# Side-chain edits in a nanobody against a Tsi6 domain-containing protein

The target was a Tsi6 domain-containing protein from Gammaproteobacteria.

Target sequence: MTATDRLSLLQYEHLGLDDVAAAEFKVALGELRKLALGDRYEHHAALHLGDIAEAENRQQLDQTKNWGIGFLQGLTCAQTLTEEQVRALRGVFQAAAKRSLARMPG

Starting nanobody sequence: EVQLVESGGGLVQPGGSLRLSCAASGSISNTYASAWYRQAPGKGRELVAGIRRTGRIYYADSVKGRFTISRDNAKNTLYLQMNSLRPEDTAVYYCAFLITDDSDYTIYLYWGQGTLVTVSS

Computed backbone of the complex, before any changes:
């Protein structure tokens, strides 16, 4: 499977998003791509961003945020990316979570 | 490696019901999503229904209210209950599992062989 095929499949998995969640995912994906992390890490990170955009309540948001934190910690422990790259990626995840939280009641 | 085997297809009259099963075997670590797709002759493959690891369920508009997707995690089996079948539901149905491996950050997409559903008088 090519990188384009994997990303297209992710978009299909999120086609059922409401208009706001879909727009938030597209914003987050744009921010992610600017980091130029390479296909493997970009595609995996995109799955986490999709989960965050799809969260329906604070419990789901907390769950998906925690999965993302685990992913970031794994990258740090393996020294797969630089500290600067991990910090930038964490910022993309945090911004996505903030947007998702802002559309939730309470 | 993961292997997917669909079953439950067949010939049924309009208004009838079928239940598709997709048994997943092998090394199943983290399933991000599992779904049913279908492909009618001469057409592209389309997503019918899906379950995400968050529990969120998706249905295509054409099947809402008639089809029900479910998963038995203990058996690693994905189901599609198809009720009130119509001739336009005629297609080969495929299950798909999107599986992640956090140890090397690899994403795997597995497809079954397909099971034919024919809705015809």
């Amino acid at each position: 499977m090519t990188a384009t095929d994997r990303l297209s499949l992710l978009q299909y998995e999120h086609l059922g998003l409401d208009d706001v969640a879909a727009a938030e995912f597209k914003v987050a994906l744009g921010e992610l791509r600017k980091l130029a992390l390479g296909d493997r890490y970009e595609h995996h990170a995109a799955l986490h961003l999709g989960d965050i955009a799809e969260a329906e309540n604070r419990q789901q948001l907390d769950q998906t945020k925690n999965w993302g934190i685990g992913f970031l910690q794994g990258l740090t422990c393996a020294q797969t990316l630089t500290e600067e790259q991990v910090r930038a990626l964490r910022g993309v995840f945090q911004a996505a979570a903030k947007r998702s939280l802002a559309r939730m009641p309470g | 490696e993961v292997q997917l085997v669909e079953s439950g297809g067949g010939l049924v009259q309009p208004g009838g019901s079928l239940r598709l099963s997709c048994a997943a075997s092998g090394s199943i670590s983290n399933t991000y999503a599992s779904a049913w797709y279908r492909q009618a002759p001469g057409k592209g493959r389309e997503l019918v229904a899906g379950i995400r690891r968050t529990g969120r369920i998706y249905y295509a508009d054409s099947v809402k209210g008639r089809f029900t997707i479910s998963r038995d995690n203990a058996k690693n089996t994905l189901y599609l209950q198809m009720n009130s079948l119509r001739p336009e539901d005629t297609a080969v149905y495929y299950c798909a599992f999107l599986i992640t491996d956090d140890s090397d950050y690899t994403i795997y997409l597995y497809w079954g062989q397909g099971t034919l559903v024919t809705v015809s008088s």

All structures and binding changes described here were predicted by a computational model, and none was measured.

## T54K

T54K, in CDR2, made predicted affinity much lower. The threonine had rested against target W67, but the lysine variant could not be placed reliably on the target. A long, charged side chain may have been hard to accommodate beside that aromatic ring. The starting design remained the parent sequence.

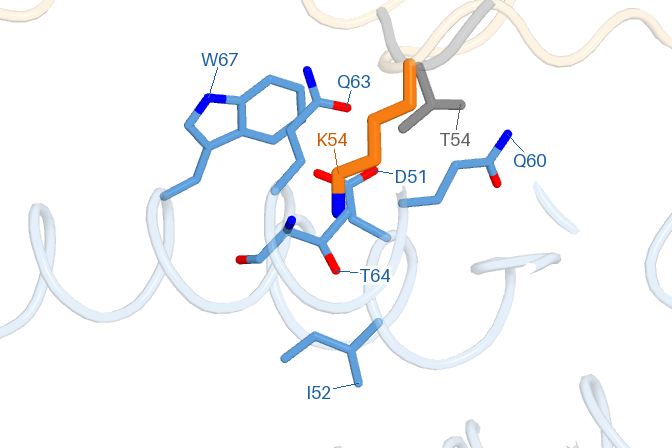
T54K laid onto the parent's pose, with the old side chain gray, the new one orange and target residues, including T64 and W67, blue. These views use one predicted model apiece and draw its polar contacts as dashes; the text goes by what most predictions agree on, which may be fewer bonds.

## D104R

With D104R in CDR3, predicted binding was essentially unchanged. D104 had hydrogen-bonded to target R40 through its backbone, whereas arginine only grazed that residue. Tolerance of a charge reversal suggested that the acidic side chain contributed little. The edit was not kept.

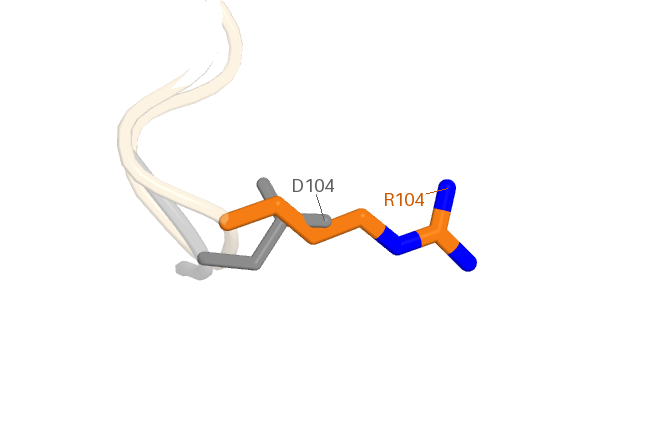
D104R, with no target residue near enough to be drawn.

## Y105F/I107W

The CDR3 pair Y105F/I107W weakened the modelled interaction. Y105 had lain among target R40, Y41, H44, F71 and L75, and I107 against target H43 and L47. The variant had no dependable pose, so crowding by the bulky tryptophan was only a possible explanation. Both edits were dropped.

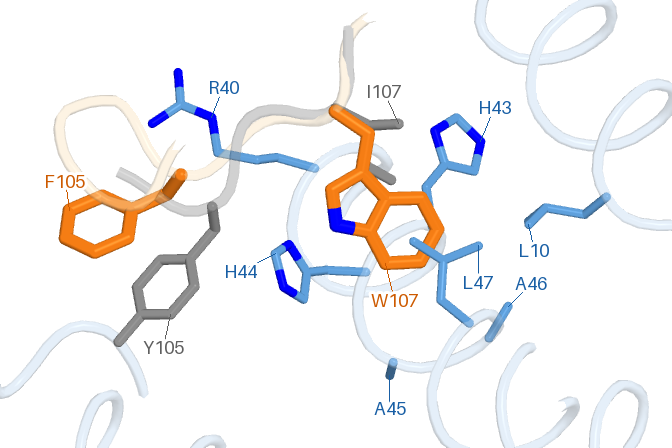
Y105F/I107W laid onto the parent's pose, near target R40, H43, H44 and L47.

## R52K

R52K, in CDR2, left predicted affinity about level. Lysine preserved the salt bridge to target E54 and also touched target L15, while binder R56 gained a salt bridge to the same glutamate. Either positive side chain seemed to suit this acidic spot, and the parent sequence kept arginine.

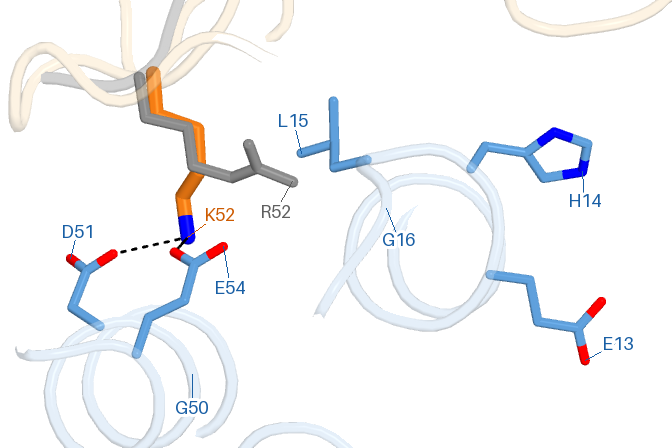
R52K beside target L15, D51 and E54.

## Y105F/I107V

Predicted affinity increased with Y105F/I107V. Without the hydroxyl, residue 105 lost its hydrogen bonds to the backbone of target G74 and L75. Its ring nestled among target Y41, F71, G74, L75 and A78, and its backbone bonded to target H44, which lost its bond to binder D102. V107 gave up a backbone bond to target R6 but lay against target H43, H44 and L47.

The largely nonpolar pocket plausibly suited phenylalanine, although neither edit was tested alone. Because the earlier pair also contained F105, the comparison did show that the model preferred valine to tryptophan at 107. This variant became the parent sequence.

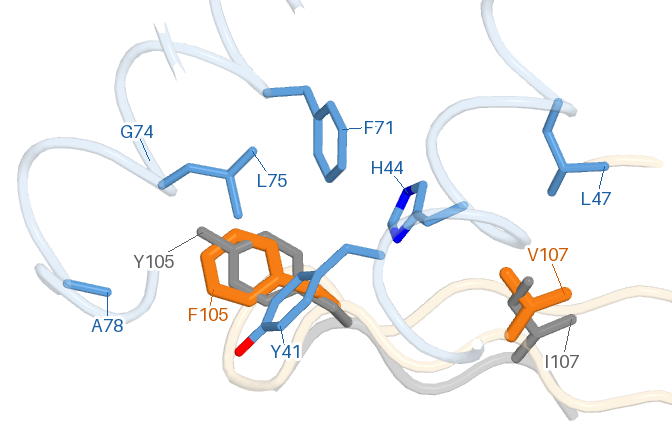
Y105F/I107V with target Y41, H44, L47, F71, L75 and A78.

## L98N/V107L

L98N/V107L, in CDR3, sharply reduced predicted binding. In the parent sequence, L98 had touched target H14 and L47, and V107 had also leaned on that leucine. No trustworthy pose emerged for the variant. A polar amide may have suited this patch poorly, or the larger residue at 107 may have crowded it. Neither edit was retained.

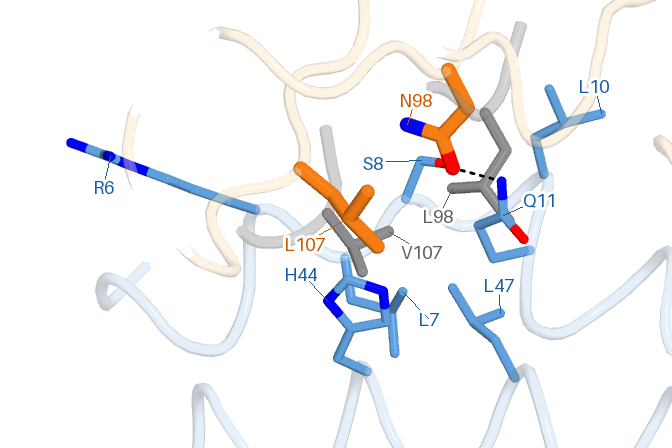
L98N/V107L near target L7, L10, H44 and L47.

## R52Q

The single edit R52Q made the modelled interaction much weaker. Glutamine hydrogen-bonded to target E54 and the backbone of target L15, but could not reproduce arginine's salt bridge. Since lysine had been tolerated, positive charge appeared to be what this position needed, and arginine stayed.

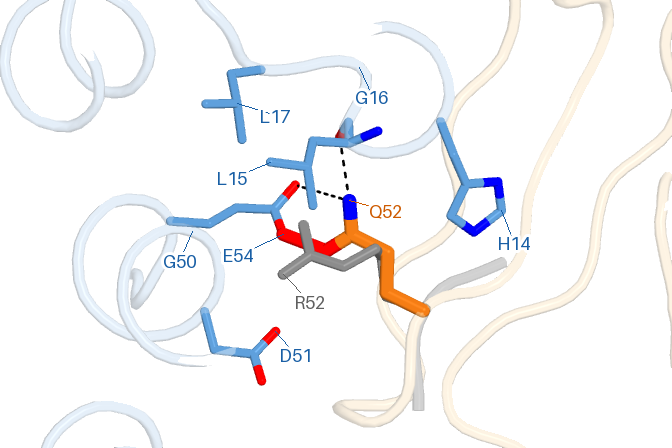
R52Q beside target L15, G16, D51 and E54.

## Y32R/F97I

Y32R/F97I, spanning CDR1 and CDR3, lowered predicted affinity. Y32 had contacted target L15, L47 and D51, with hydrogen bonds to D51 and the L47 backbone. Arginine kept only the contact with target L47, forming no salt bridge to D51, and the pose shifted. Residue 97 had no consistent target contact in either form, so any effect there was probably indirect. The pair was discarded.

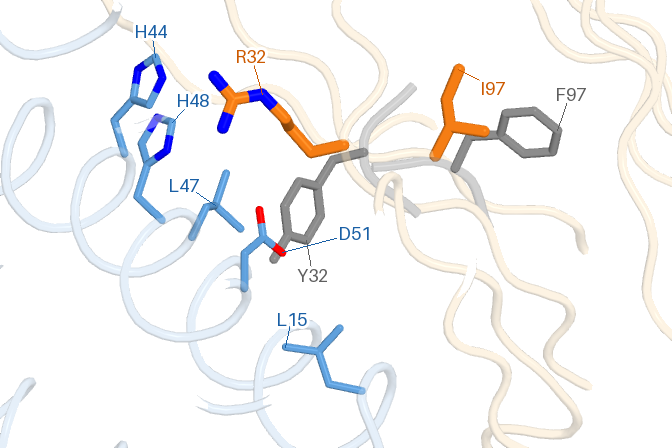
Y32R/F97I with target L15, L47 and D51.

## Y32I/R56V

By the model, the Y32I/R56V variant was far less likely to bind. It could not be positioned with confidence. Isoleucine lacked the tyrosine's hydrogen-bonding group, and valine removed the charge through which R56, in CDR2, had paired with target E54 and E56. Losing those salt bridges was a plausible cost, but the edits were not separated. The parent sequence stood.

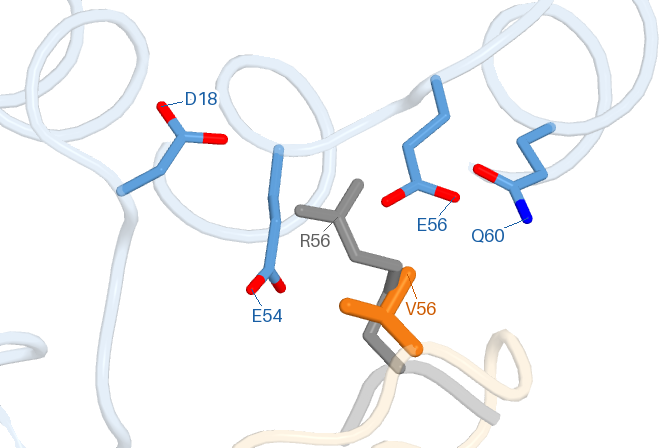
R56V near target E54, E56 and Q60.

## Y58F/T106R

Predicted binding improved with Y58F/T106R. In CDR2, F58 touched target G16 just as tyrosine had. In CDR3, T106 had only brushed target R40 and H44, whereas arginine lay against R40 despite their like charges, and the pose shifted.

Arginines can stack against one another, so added packing may have outweighed repulsion, but the contacts did not establish which edit helped. Both were carried into the parent sequence.

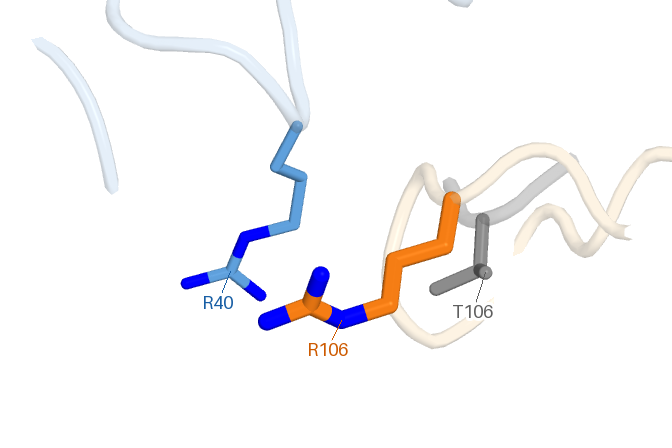
T106R beside target R40.

## A33Y

A33Y, in CDR1, made no appreciable difference to predicted affinity. Alanine had been at the edge of contact with target L15, and tyrosine merely skimmed target H14. The larger ring apparently found little to grip, and it was not adopted.

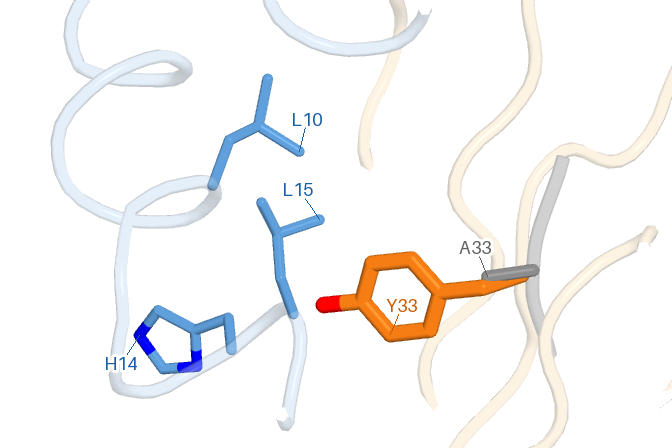
A33Y near target L10, H14 and L15.

## T54V/F105L

Predicted affinity decreased steeply with T54V/F105L. Residue 54 left target W67 for target E54, Q60 and T64. L105 touched target R40, Y41 and H44 but no longer reached F71, G74, L75 or A78, and binder L98, R106 and V107 also lost contacts. Vacating the pocket may have loosened CDR3 as a whole, although T54V could have contributed. The variant was set aside.

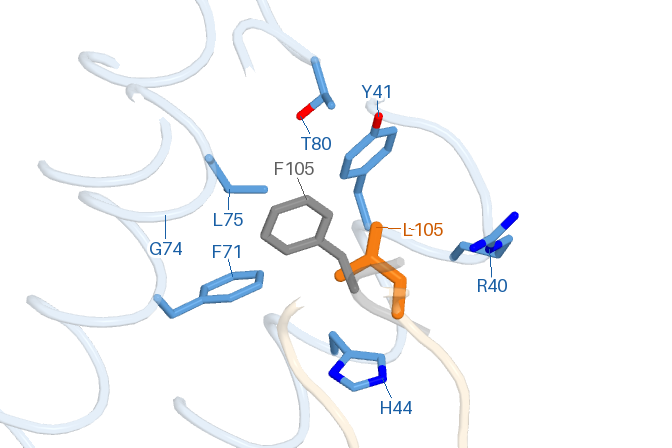
F105L with target R40, Y41, H44, F71 and L75.

## D101E

After D101E in CDR3, the modelled interaction was about as strong as before. Both acids made only glancing contact with target H44, so the extra methylene seemed to offer nothing useful. Aspartate remained in the parent sequence.

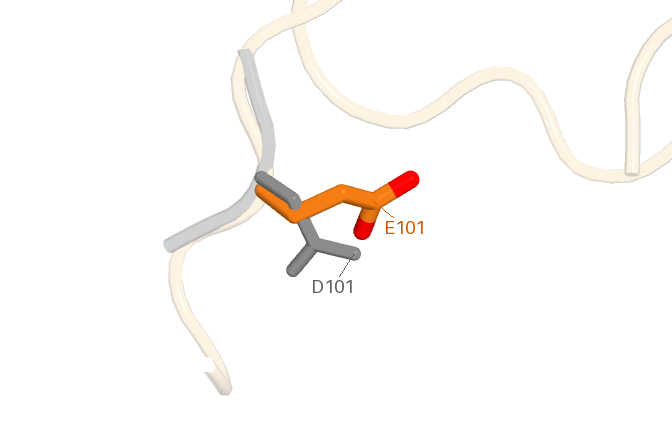
D101E, with no target residue close enough to appear.

## Y32A/L98T

Y32A/L98T left predicted binding roughly unchanged. Alanine still touched target L47 but lost the packing and hydrogen bond with target D51. L98 had rested on target L7, L10 and L47, a patch that threonine scarcely reached.

The contacts did not explain why these losses were tolerated. The result did caution against attributing earlier declines simply to the removal of Y32 or L98. The edits were not carried forward.

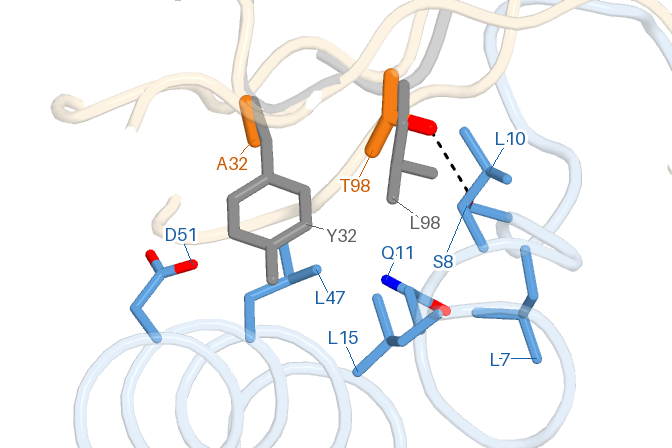
Y32A/L98T near target L7, L10, L47 and D51.

## A33L

With A33L, predicted affinity was higher. Like tyrosine before it, leucine exchanged a marginal contact with target L15 for one with target H14. This time, however, binder framework residue Y37 gained a hydrogen bond to that histidine. The benefit may therefore have been indirect, with leucine helping to seat the neighboring framework against the target. A33L joined the parent sequence.

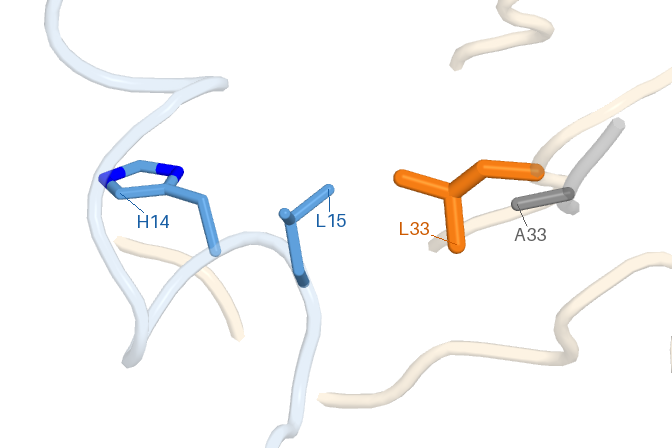
A33L beside target H14 and L15.

## L98R/F105W

L98R/F105W greatly weakened the modelled interaction. The variant had no reliable pose, leaving only the old contacts to reason from. Arginine brought charge to a position that had faced target L9 and L47, while tryptophan may have been too large for the pocket around target F71 and L75. Either could have been responsible, and neither was kept.

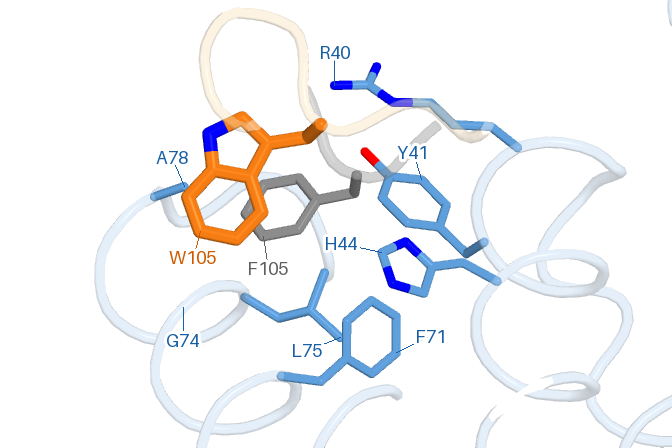
F105W laid onto the parent's pose, among target Y41, F71, L75 and A78.

## Y32H/T54Q

By the model, Y32H/T54Q was about as likely to bind as the parent sequence. Histidine retained contact with target L47 and the hydrogen bond to target D51. Glutamine stayed against target W67 and extended to target Q60 and T64.

Elsewhere, binder R52 gained packing, while binder Y37 lost its hold on target H14 and binder R53 its bond to target H48. These changes may have offset one another. The parent sequence was retained.

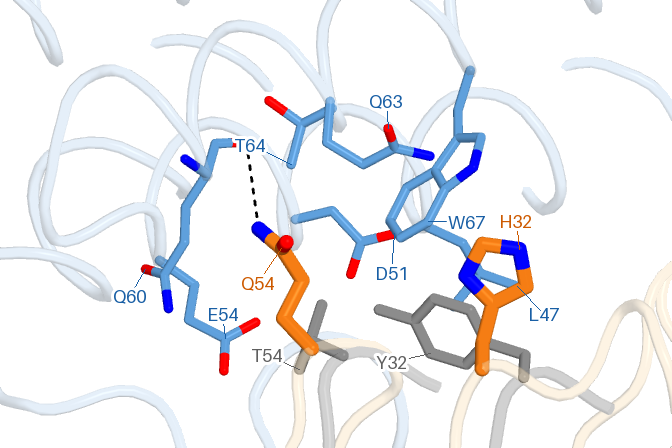
Y32H/T54Q with target L47, D51, Q60, T64 and W67.

## The final design: A33L/Y58F/Y105F/T106R/I107V

The best design was the parent sequence as it stood after A33L. Its predicted affinity was far higher than that of the starting nanobody, and its interface was modelled with confidence.

Final sequence: EVQLVESGGGLVQPGGSLRLSCAASGSISNTYLSAWYRQAPGKGRELVAGIRRTGRIFYADSVKGRFTISRDNAKNTLYLQMNSLRPEDTAVYYCAFLITDDSDFRVYLYWGQGTLVTVSS

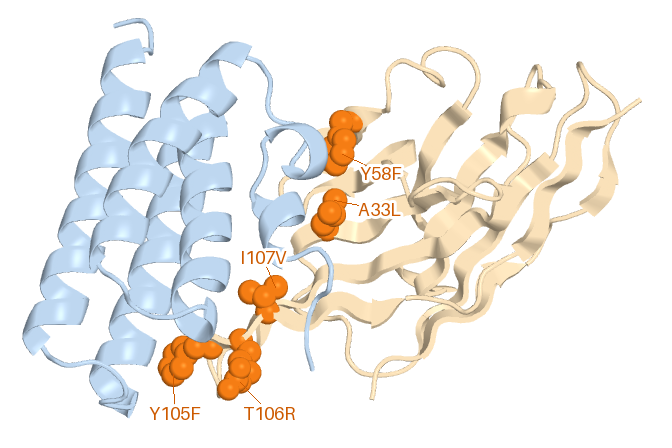
The final complex, with the target pale blue, the binder pale orange and side chains that differ from the start shown as orange spheres.

## What the predictions favored

In CDR3, the predictions favored nonpolar side chains of well-matched size: phenylalanine at 105, in the pocket formed by target Y41, F71, G74, L75 and A78, and compact valine at 107, against target H43, H44 and L47. R106, alongside target R40, was favored in combination with F58 in CDR2.

Positive residues in CDR2 met the target's acidic patch, with binder R52, R53 and R56 forming salt bridges to target D51, E54 or both. The evidence for charge was clearest at 52, where lysine served and glutamine did not. In CDR1, leucine was favored at 33, possibly by supporting the contact between binder Y37 and target H14. Y32 and L98 contacted target L47, but some smaller replacements were tolerated in paired edits.

The predictions argued most directly against lysine at 54 and loss of charge at 52. Leucine or tryptophan at 105 or 107, asparagine or arginine at 98, arginine or isoleucine at 32, isoleucine at 97, and valine at 54 or 56 appeared only in unfavorable pairs, so each warranted caution without being individually shown to reduce predicted binding.